The target is a peptidase M15A C-terminal domain-containing protein.

Target sequence: MDRQEIIDALKGYFGIGELVCDHIHARWGDHSWQFLDTDYLHCLLILRRDVLKVRMACNHGGHHQRGMRCNRCGLVLTKKRPYISAHVLGKAGDFTVEGMTAEQARGLIKANADKFPCRVRIEGGVSWLHFDVIDQVGVAEKVYEFRV

Starting binder sequence: MSKKLKDEEEDFMLFAQAFRRFVRSVKKGKGYSKEEIEQQLKTFEDMAETLGRYRRVLPKPLIRFVRRRFLKKS

The two are predicted to dock like this:
């Protein structure tokens, strides 16, 4: 799939305002899709459509910093180092998954590792599903679970 | 005034990150047809029109350079 085909498919599952912070969405509207990484978008489509197959919520219900973040976001303004830069790079999202815990969702992702076109990372030990496409040097696993 | 300057710089930085990501993907030669490159360049041109003081100095020359490098060859 090319980038536009991936975006068109994702529009059936997410609004762009859900996947980026309010600052980005207010400024760029539908152009905000252009800030999200292509591999992230492709892996997110597979995650939603082919792996979890249930509703995933990013920036809903009072959540504003679960998607892509800009330098005006509170979580970015308070950081002393670039560790959370996956969200700033448009390579990450945090999700609530309908009808299952984050641990259950992580299990499904691991069981379906071969469906992803590139390496993906998930964060263990948290109550939400963190999902990103950051390259981790020295990691062989297709699905890498990390802890902060 | 400084808030407006910061906002314009943030807008430009987001554009530049997205454009650089696109150029890197084209250089890798992964999945981009000439038609897809042209469509993406058109999208970046539309975005560049909204960049305030930065719209003429950097985005348009870069878009023209990428078009020449990747679309002029038959």
């Amino acid at each position: 799939m090319d980038r536009q085909e991936i975006i068109d498919a994702l529009k059936g599952y997410f609004g762009i305002g859900e996947l980026v912070c309010d600052h980005i969405h207010a400024r760029w509207g539908d152009h905000s899709w252009q800030f999200l990484d292509t591999d992230y978008l492709h892996c997110l489509l597979i995650l939603r459509r082919d792996v979890l197959k249930v509703r995933m919520a990013c920036n809903h219900g009072g959540h504003h910093q679960r998607g892509m973040r800009c330098n005006r976001c509170g979580l970015v303004l308070t950081k002393k180092r670039p560790y959370i830069s996956a969200h700033v790079l448009g390579k990450a999202g945090d999700f609530t998954v309908e009808g299952m815990t984050a641990e259950q969702a992580r299990g499904l992702i691991k069981a379906n590792a071969d469906k992803f076109p590139c390496r993906v990372r998930i964060e263990g030990g948290v109550s939400w599903l963190h999902f990103d496409v950051i390259d981790q040097v020295g990691v062989a696993e297709k699905v890498y679970e990390f802890r902060v | 005034m400084s808030k407006k300057l910061k906002d314009e710089e943030e807008d430009f930085m987001l554009f530049a990150q997205a454009f650089r990501r696109f150029v890197r993907s084209v250089k890798k030669g992964k999945g981009y047809s000439k038609e897809e490159i042209e469509q993406q360049l058109k999208t970046f041109e539309d975005m560049a029109e909204t960049l305030g003081r930065y719209r003429r100095v950097l985005p348009k020359p870069l878009i023209r350079f990428v078009r020449r490098r990747f679309l002029k060859k038959s």

All structures and binding outcomes here were predicted by computation, not measured.

The first step made three changes to the binder: E10N, Q17E and R21E. Glu10 had hydrogen-bonded to target Asn71, Gln17 had no steady partner, and Arg21 had bonded to the target's Phe35 backbone and Asp37. With these changes included, the binder was predicted to fall far short of the start, which remained the working design. It could not be placed reliably. Putting an acid beside target Asp37 probably hurt, though no change was tested alone.

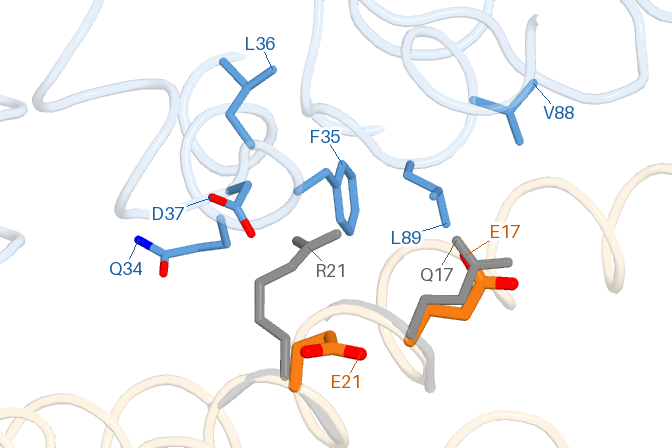
R21E and Q17E overlaid on the earlier pose near target Phe35 and Asp37, with old side chains gray, new ones orange and target residues blue. Throughout, dashed lines are the polar contacts of just the one model drawn; the text goes by what most predictions agree on, which may be fewer bonds.

Next, E10P replaced the partner of target Asn71, and E36R replaced an acid near target Asp2. The prediction was that the pair greatly weakened binding. No dependable pose emerged, perhaps because proline distorts the binder's first helix and lacks glutamate's hydrogen-bonding side chain.

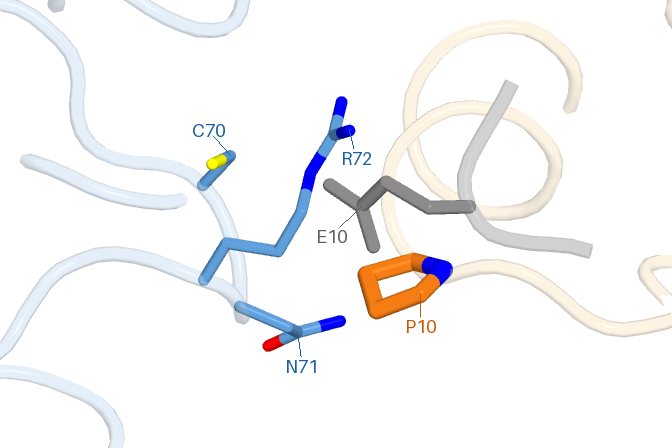
E10P overlaid on the earlier pose beside target Asn71.

Y32Q, D46Y and M47H came together. Tyr32 and Asp46 had grazed target Arg3 and His31 respectively, while Met47 had nestled among target Trp28, His31, Gln34 and Phe35. The set pushed predicted binding downward and left the pose uncertain. A polar histidine may fit that largely aromatic patch less well than flexible methionine.

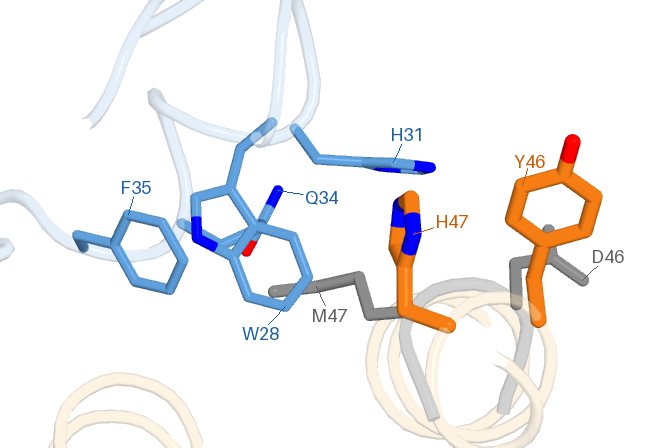
M47H and D46Y overlaid on the earlier pose near target Trp28, His31 and Phe35.

D46E lengthened the acid that had brushed target His31. With it, the binder was expected to bind far better, and this became the working design. Glu46 hydrogen-bonded to that histidine, and binder Gln40 gained a bond to target Gln34. The extra methylene probably gave the carboxylate the reach it needed.

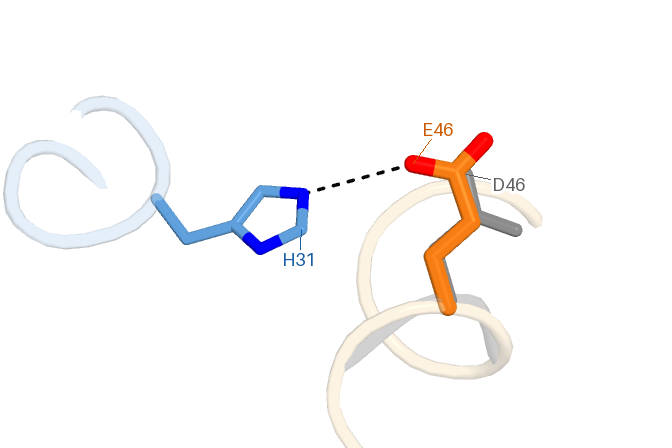
D46E beside target His31.

The next step combined K30Q, E36I and T50S. Lys30 had skimmed target Asp39, Glu36 had rested against target Asp2, and Thr50 had held target Arg27 through backbone and side-chain hydrogen bonds. The forecast was weaker binding. Ser50 kept both bonds and the other new residues made little contact, but binder Arg21 lost its salt bridge to target Asp37, a possible indirect cause.

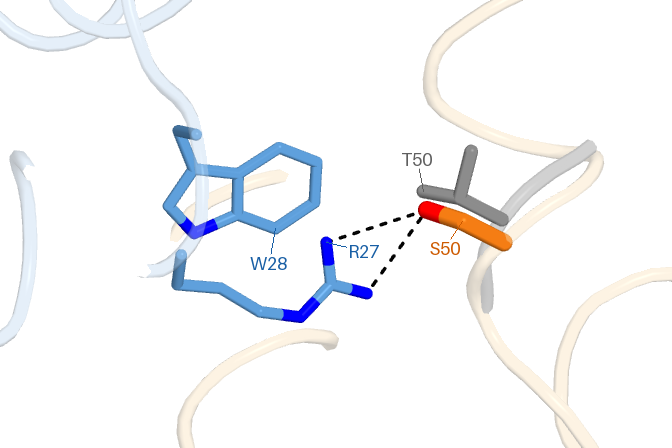
T50S beside target Arg27 and Trp28.

T50F put an aromatic ring at the end of the binder's second helix, where threonine had bonded to target Arg27. It drove computed binding sharply down. Phe50 leaned on target Trp28 but made neither hydrogen bond, apparently a poor exchange.

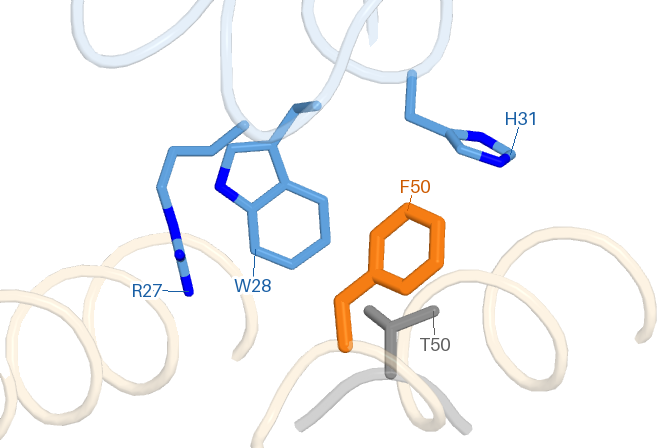
T50F near target Arg27, Trp28 and His31.

E46Y and L51E replaced the hydrogen-bond partner of target His31 and a loop leucine lying against target Trp28. Carrying both, the binder was predicted to trail the working design badly. Tyr46 lay against the histidine, Glu51 scarcely reached it, and binder Thr50 lost its bonds to target Arg27. Losing both polar bonds and hydrophobic cover probably loosened this end.

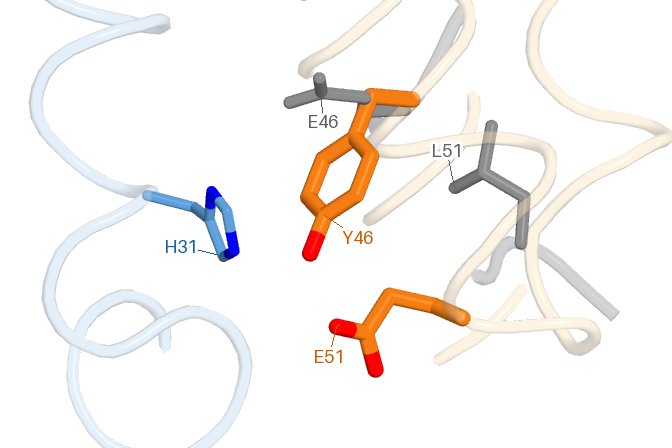
L51E and E46Y near target His31, with the old binder overlaid on the new pose.

T50Y exchanged the threonine bonded to target Arg27 for tyrosine. The expectation was much weaker binding, and no reliable pose was found. Taken with T50F, this suggested that a rigid ring fits poorly here, with or without a hydroxyl.

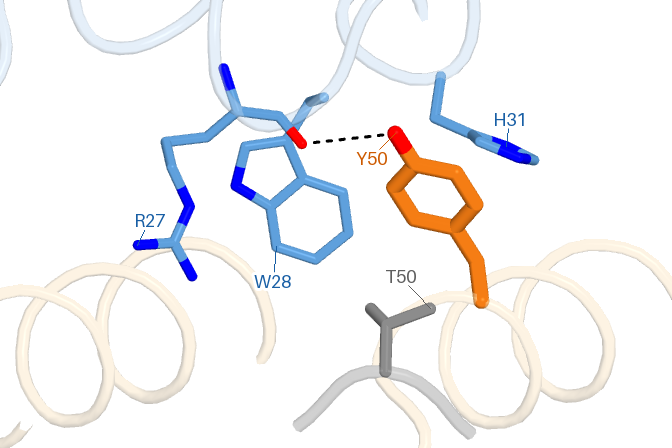
T50Y near target Arg27, Trp28 and His31.

A18S added a hydroxyl to a first-helix alanine that sat against target Phe35. It sent modelled binding steeply downward and left the binder without a settled position. The likely cost was burying a polar group against a nonpolar ring.

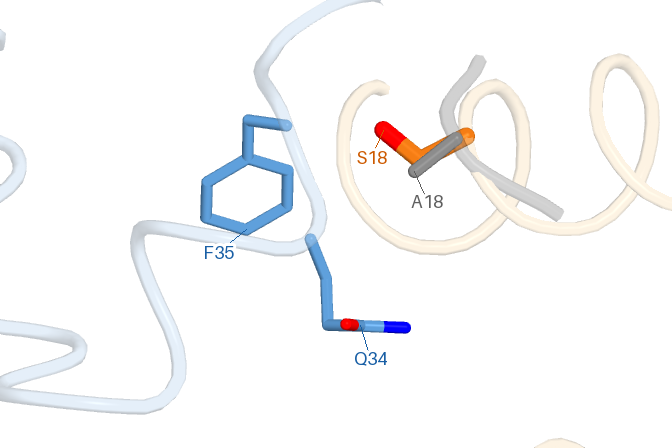
A18S overlaid on the earlier pose beside target Gln34 and Phe35.

E10M, L14V and E46I followed. The two glutamates had hydrogen-bonded to target Asn71 and His31, and Leu14 had covered target Ile24 and Phe35. With all three in place, predicted binding fell far below the working design's. The pose was unresolved; lost hydrogen bonds and valine's shorter reach could each have contributed.

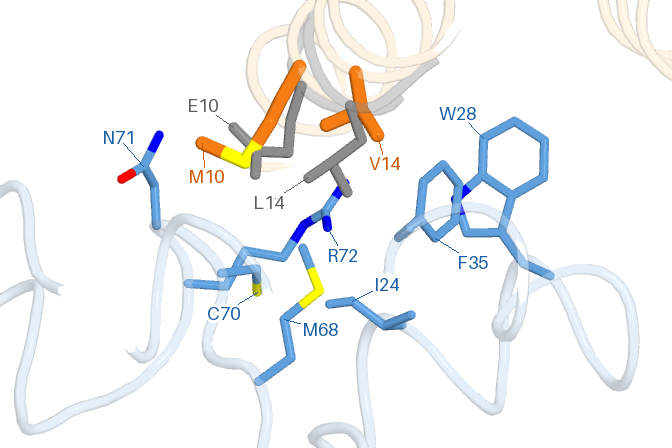
L14V and E10M overlaid on the earlier pose near target Ile24, Phe35 and Asn71.

T50M placed a flexible, nonpolar chain where threonine had bonded twice to target Arg27. The calculation indicated much weaker binding. Met50 kept the backbone bond and lay against target Arg27 and Trp28. However, binder Leu14 left target Ile24, and binder Arg21 lost its bonds to the target backbone at Phe35 and Leu89, suggesting that the first helix had shifted.

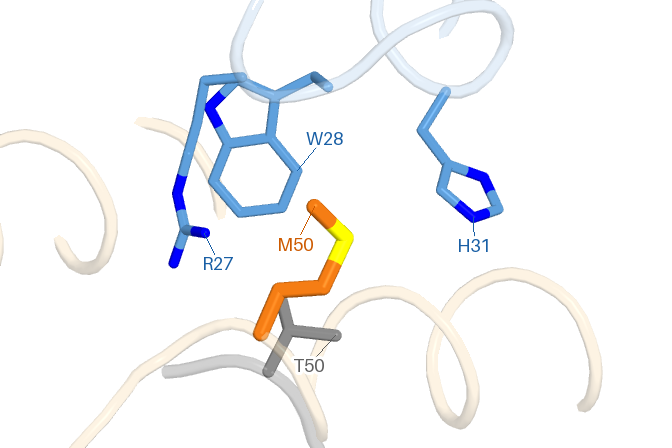
T50M near target Arg27, Trp28 and His31.

G31F and E36Q changed a loop glycine with no lasting contact and the acid pressed against target Asp2. Together they raised predicted binding, and both joined the working design. Phe31 rested on target Thr38 and made a backbone-to-backbone hydrogen bond with target Arg3, against which binder Tyr32 now settled. Gln36 hydrogen-bonded to target Asp2. Anchoring the loop, relieving charge repulsion or both could explain the gain.

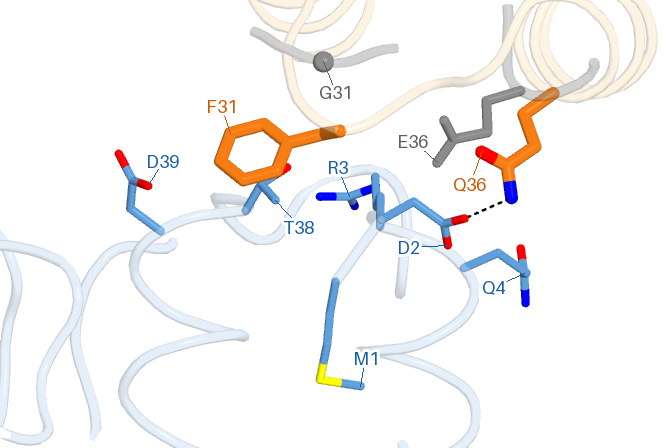
E36Q and G31F near target Asp2, Arg3 and Thr38.

K30R replaced a loop lysine that by then had no steady partner. With it, the binder was expected to track the working design closely, and the change was not kept. Arg30 formed a salt bridge with target Asp39, perhaps too exposed to water to add much.

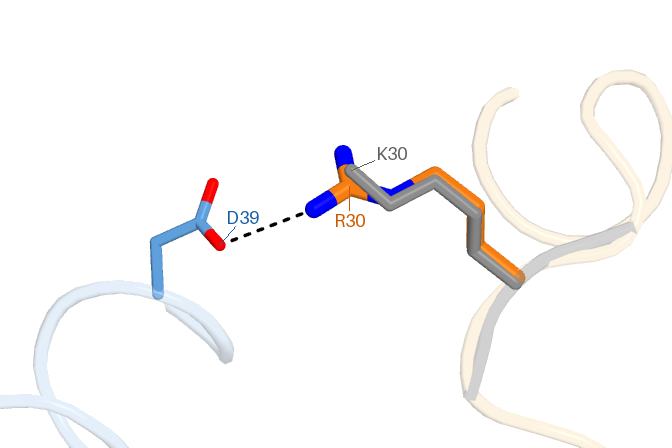
K30R beside target Asp39.

Q36N shortened the amide that touched and hydrogen-bonded to target Asp2. Binding was predicted to be essentially unchanged, so glutamine stayed. Asn36 kept the bond, suggesting that either length of neutral amide would serve.

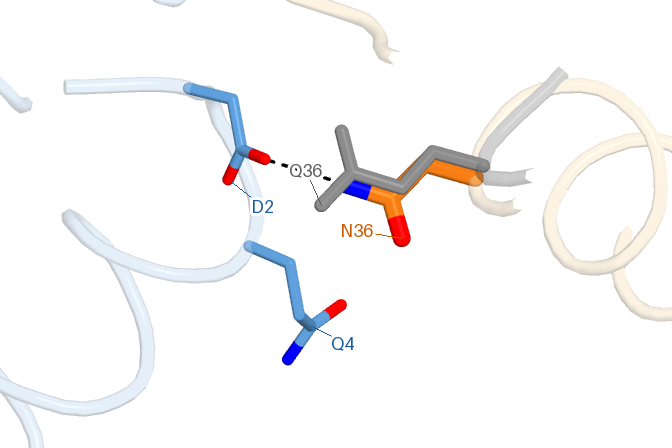
Q36N near target Asp2 and Gln4.

Another step joined E10H, F31S and E46N. Glu10 had bonded to target Asn71, Phe31 had engaged target Arg3 and Thr38, and Glu46 now only brushed target His31. The trio pushed computed binding far down. His10 kept contact without hydrogen bonds, Ser31 came away, Asn46 remained marginal, and binder Arg21 lost its bridge to target Asp37. These scattered losses probably added up.

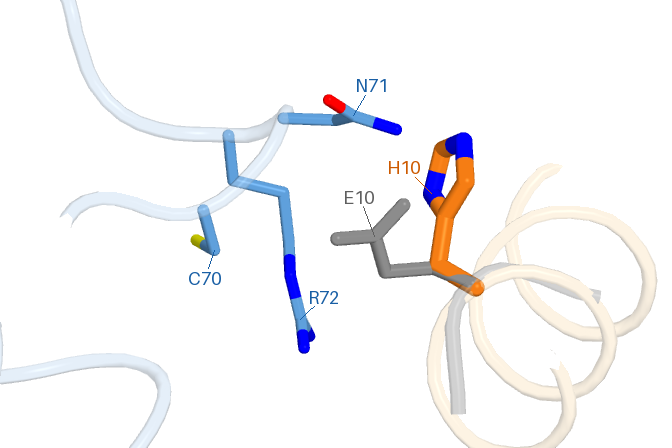
E10H near target Cys70, Asn71 and Arg72.

D11E, Q17M and E46G came next. Asp11 had paired with target Arg27 and Arg72 and touched target Trp28; Gln17 had grazed target Met68, Val88 and Leu89, and Glu46 target His31. With these included, predicted binding roughly matched the working design's, and none was kept. Glu11 held only the Arg27 bridge, Met17 lay against target Phe35 and Leu89, and Gly46 made no steady contact. New packing may have offset the losses.

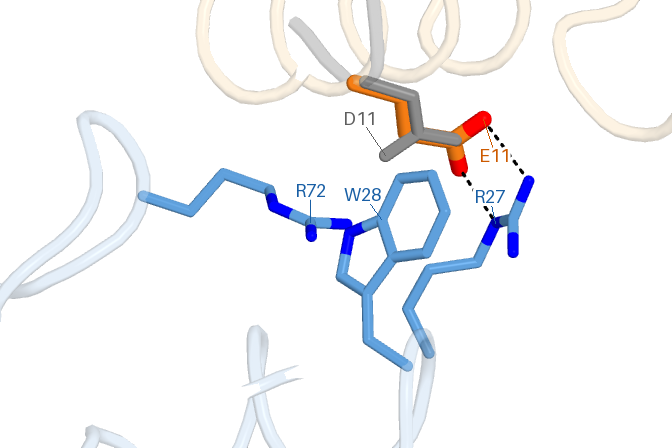
D11E near target Arg27, Trp28 and Arg72.

T50M was then combined with Y54K and L58I. Thr50 had still bonded to target Arg27, while Tyr54 and Leu58, in the binder's third helix, had no regular target contact. The prediction was stronger binding, and all three entered the working design. Met50 again kept the backbone bond and covered target Arg27 and Trp28, but this time binder Leu14 and Arg21 held their contacts. Lys54 and Ile58 stayed off the interface. Methionine's own contacts did not explain the reversal; the third-helix changes or the earlier G31F and E36Q may have accommodated it.

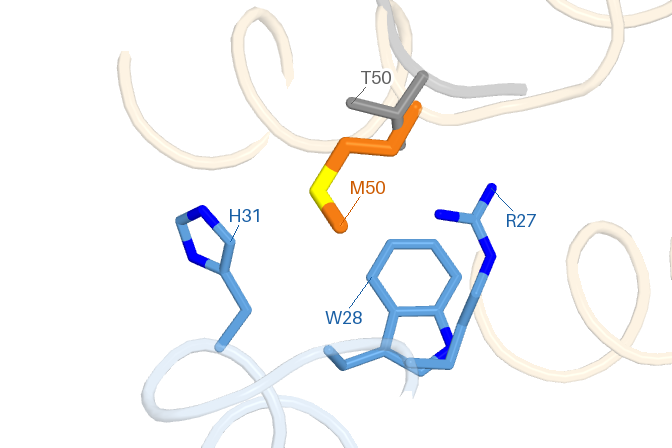
T50M beside target Arg27 and Trp28.

Q36M and Q40N replaced glutamines hydrogen-bonded to target Asp2 and Gln34 respectively. The pair lowered modelled binding and was dropped. Asn40 kept its bond, whereas Met36 turned to target Gln4, making the lost bond to Asp2 the likelier cause.

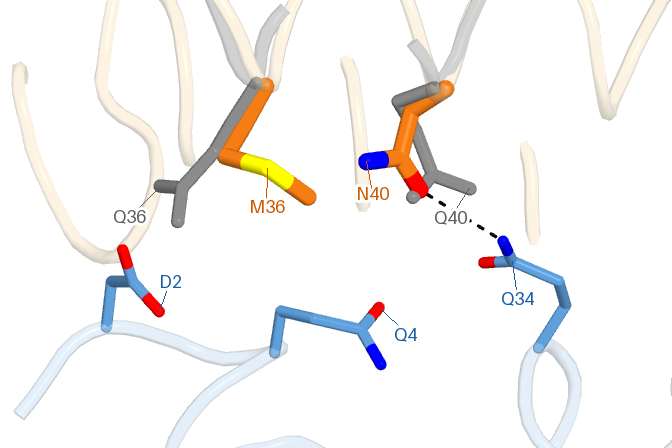
Q36M and Q40N near target Asp2, Gln4 and Gln34.

The best design carried G31F, E36Q, D46E, T50M, Y54K and L58I, and was predicted to bind far better than the start, with a well-defined interface.

Final sequence: MSKKLKDEEEDFMLFAQAFRRFVRSVKKGKFYSKEQIEQQLKTFEEMAEMLGRKRRVIPKPLIRFVRRRFLKKS

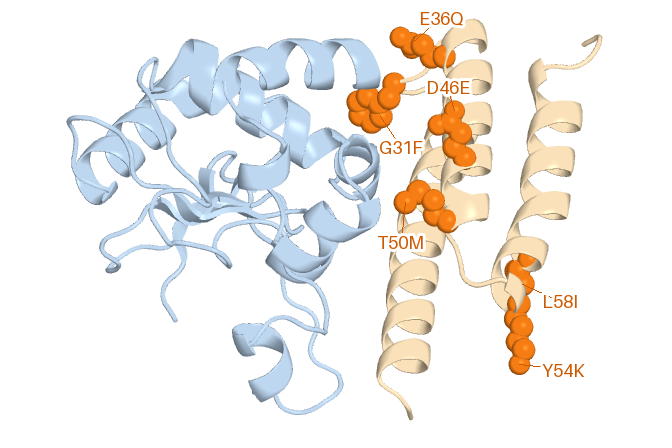
The final complex, with the target pale blue, the binder pale orange and side chains that differ from the start as orange spheres.

The predictions favored a nonpolar centre, with binder Leu14, Ala18 and Met47 covering target Ile24, Trp28 and Phe35. Around it they favored complementary polar groups: acids at binder positions 7, 10 and 11 for target Arg72, Asn71 and Arg27, arginine at 21 for target Asp37, and binder Gln40 and Thr43 for target Gln34. Near the target's N-terminus, phenylalanine at binder position 31 and a neutral amide at 36 helped as a pair. Glutamate at 46 far outdid aspartate, although its contact later faded and one combination tolerated glycine.

The predictions disfavored serine at binder position 18 and aromatic rings at 50, where methionine's worth depended on the rest of the sequence. Less certainly, since these came in combinations, they argued against replacing binder Glu10, shortening Leu14, reversing Arg21's charge, making position 36 hydrophobic, or putting polar side chains at 47 and 51.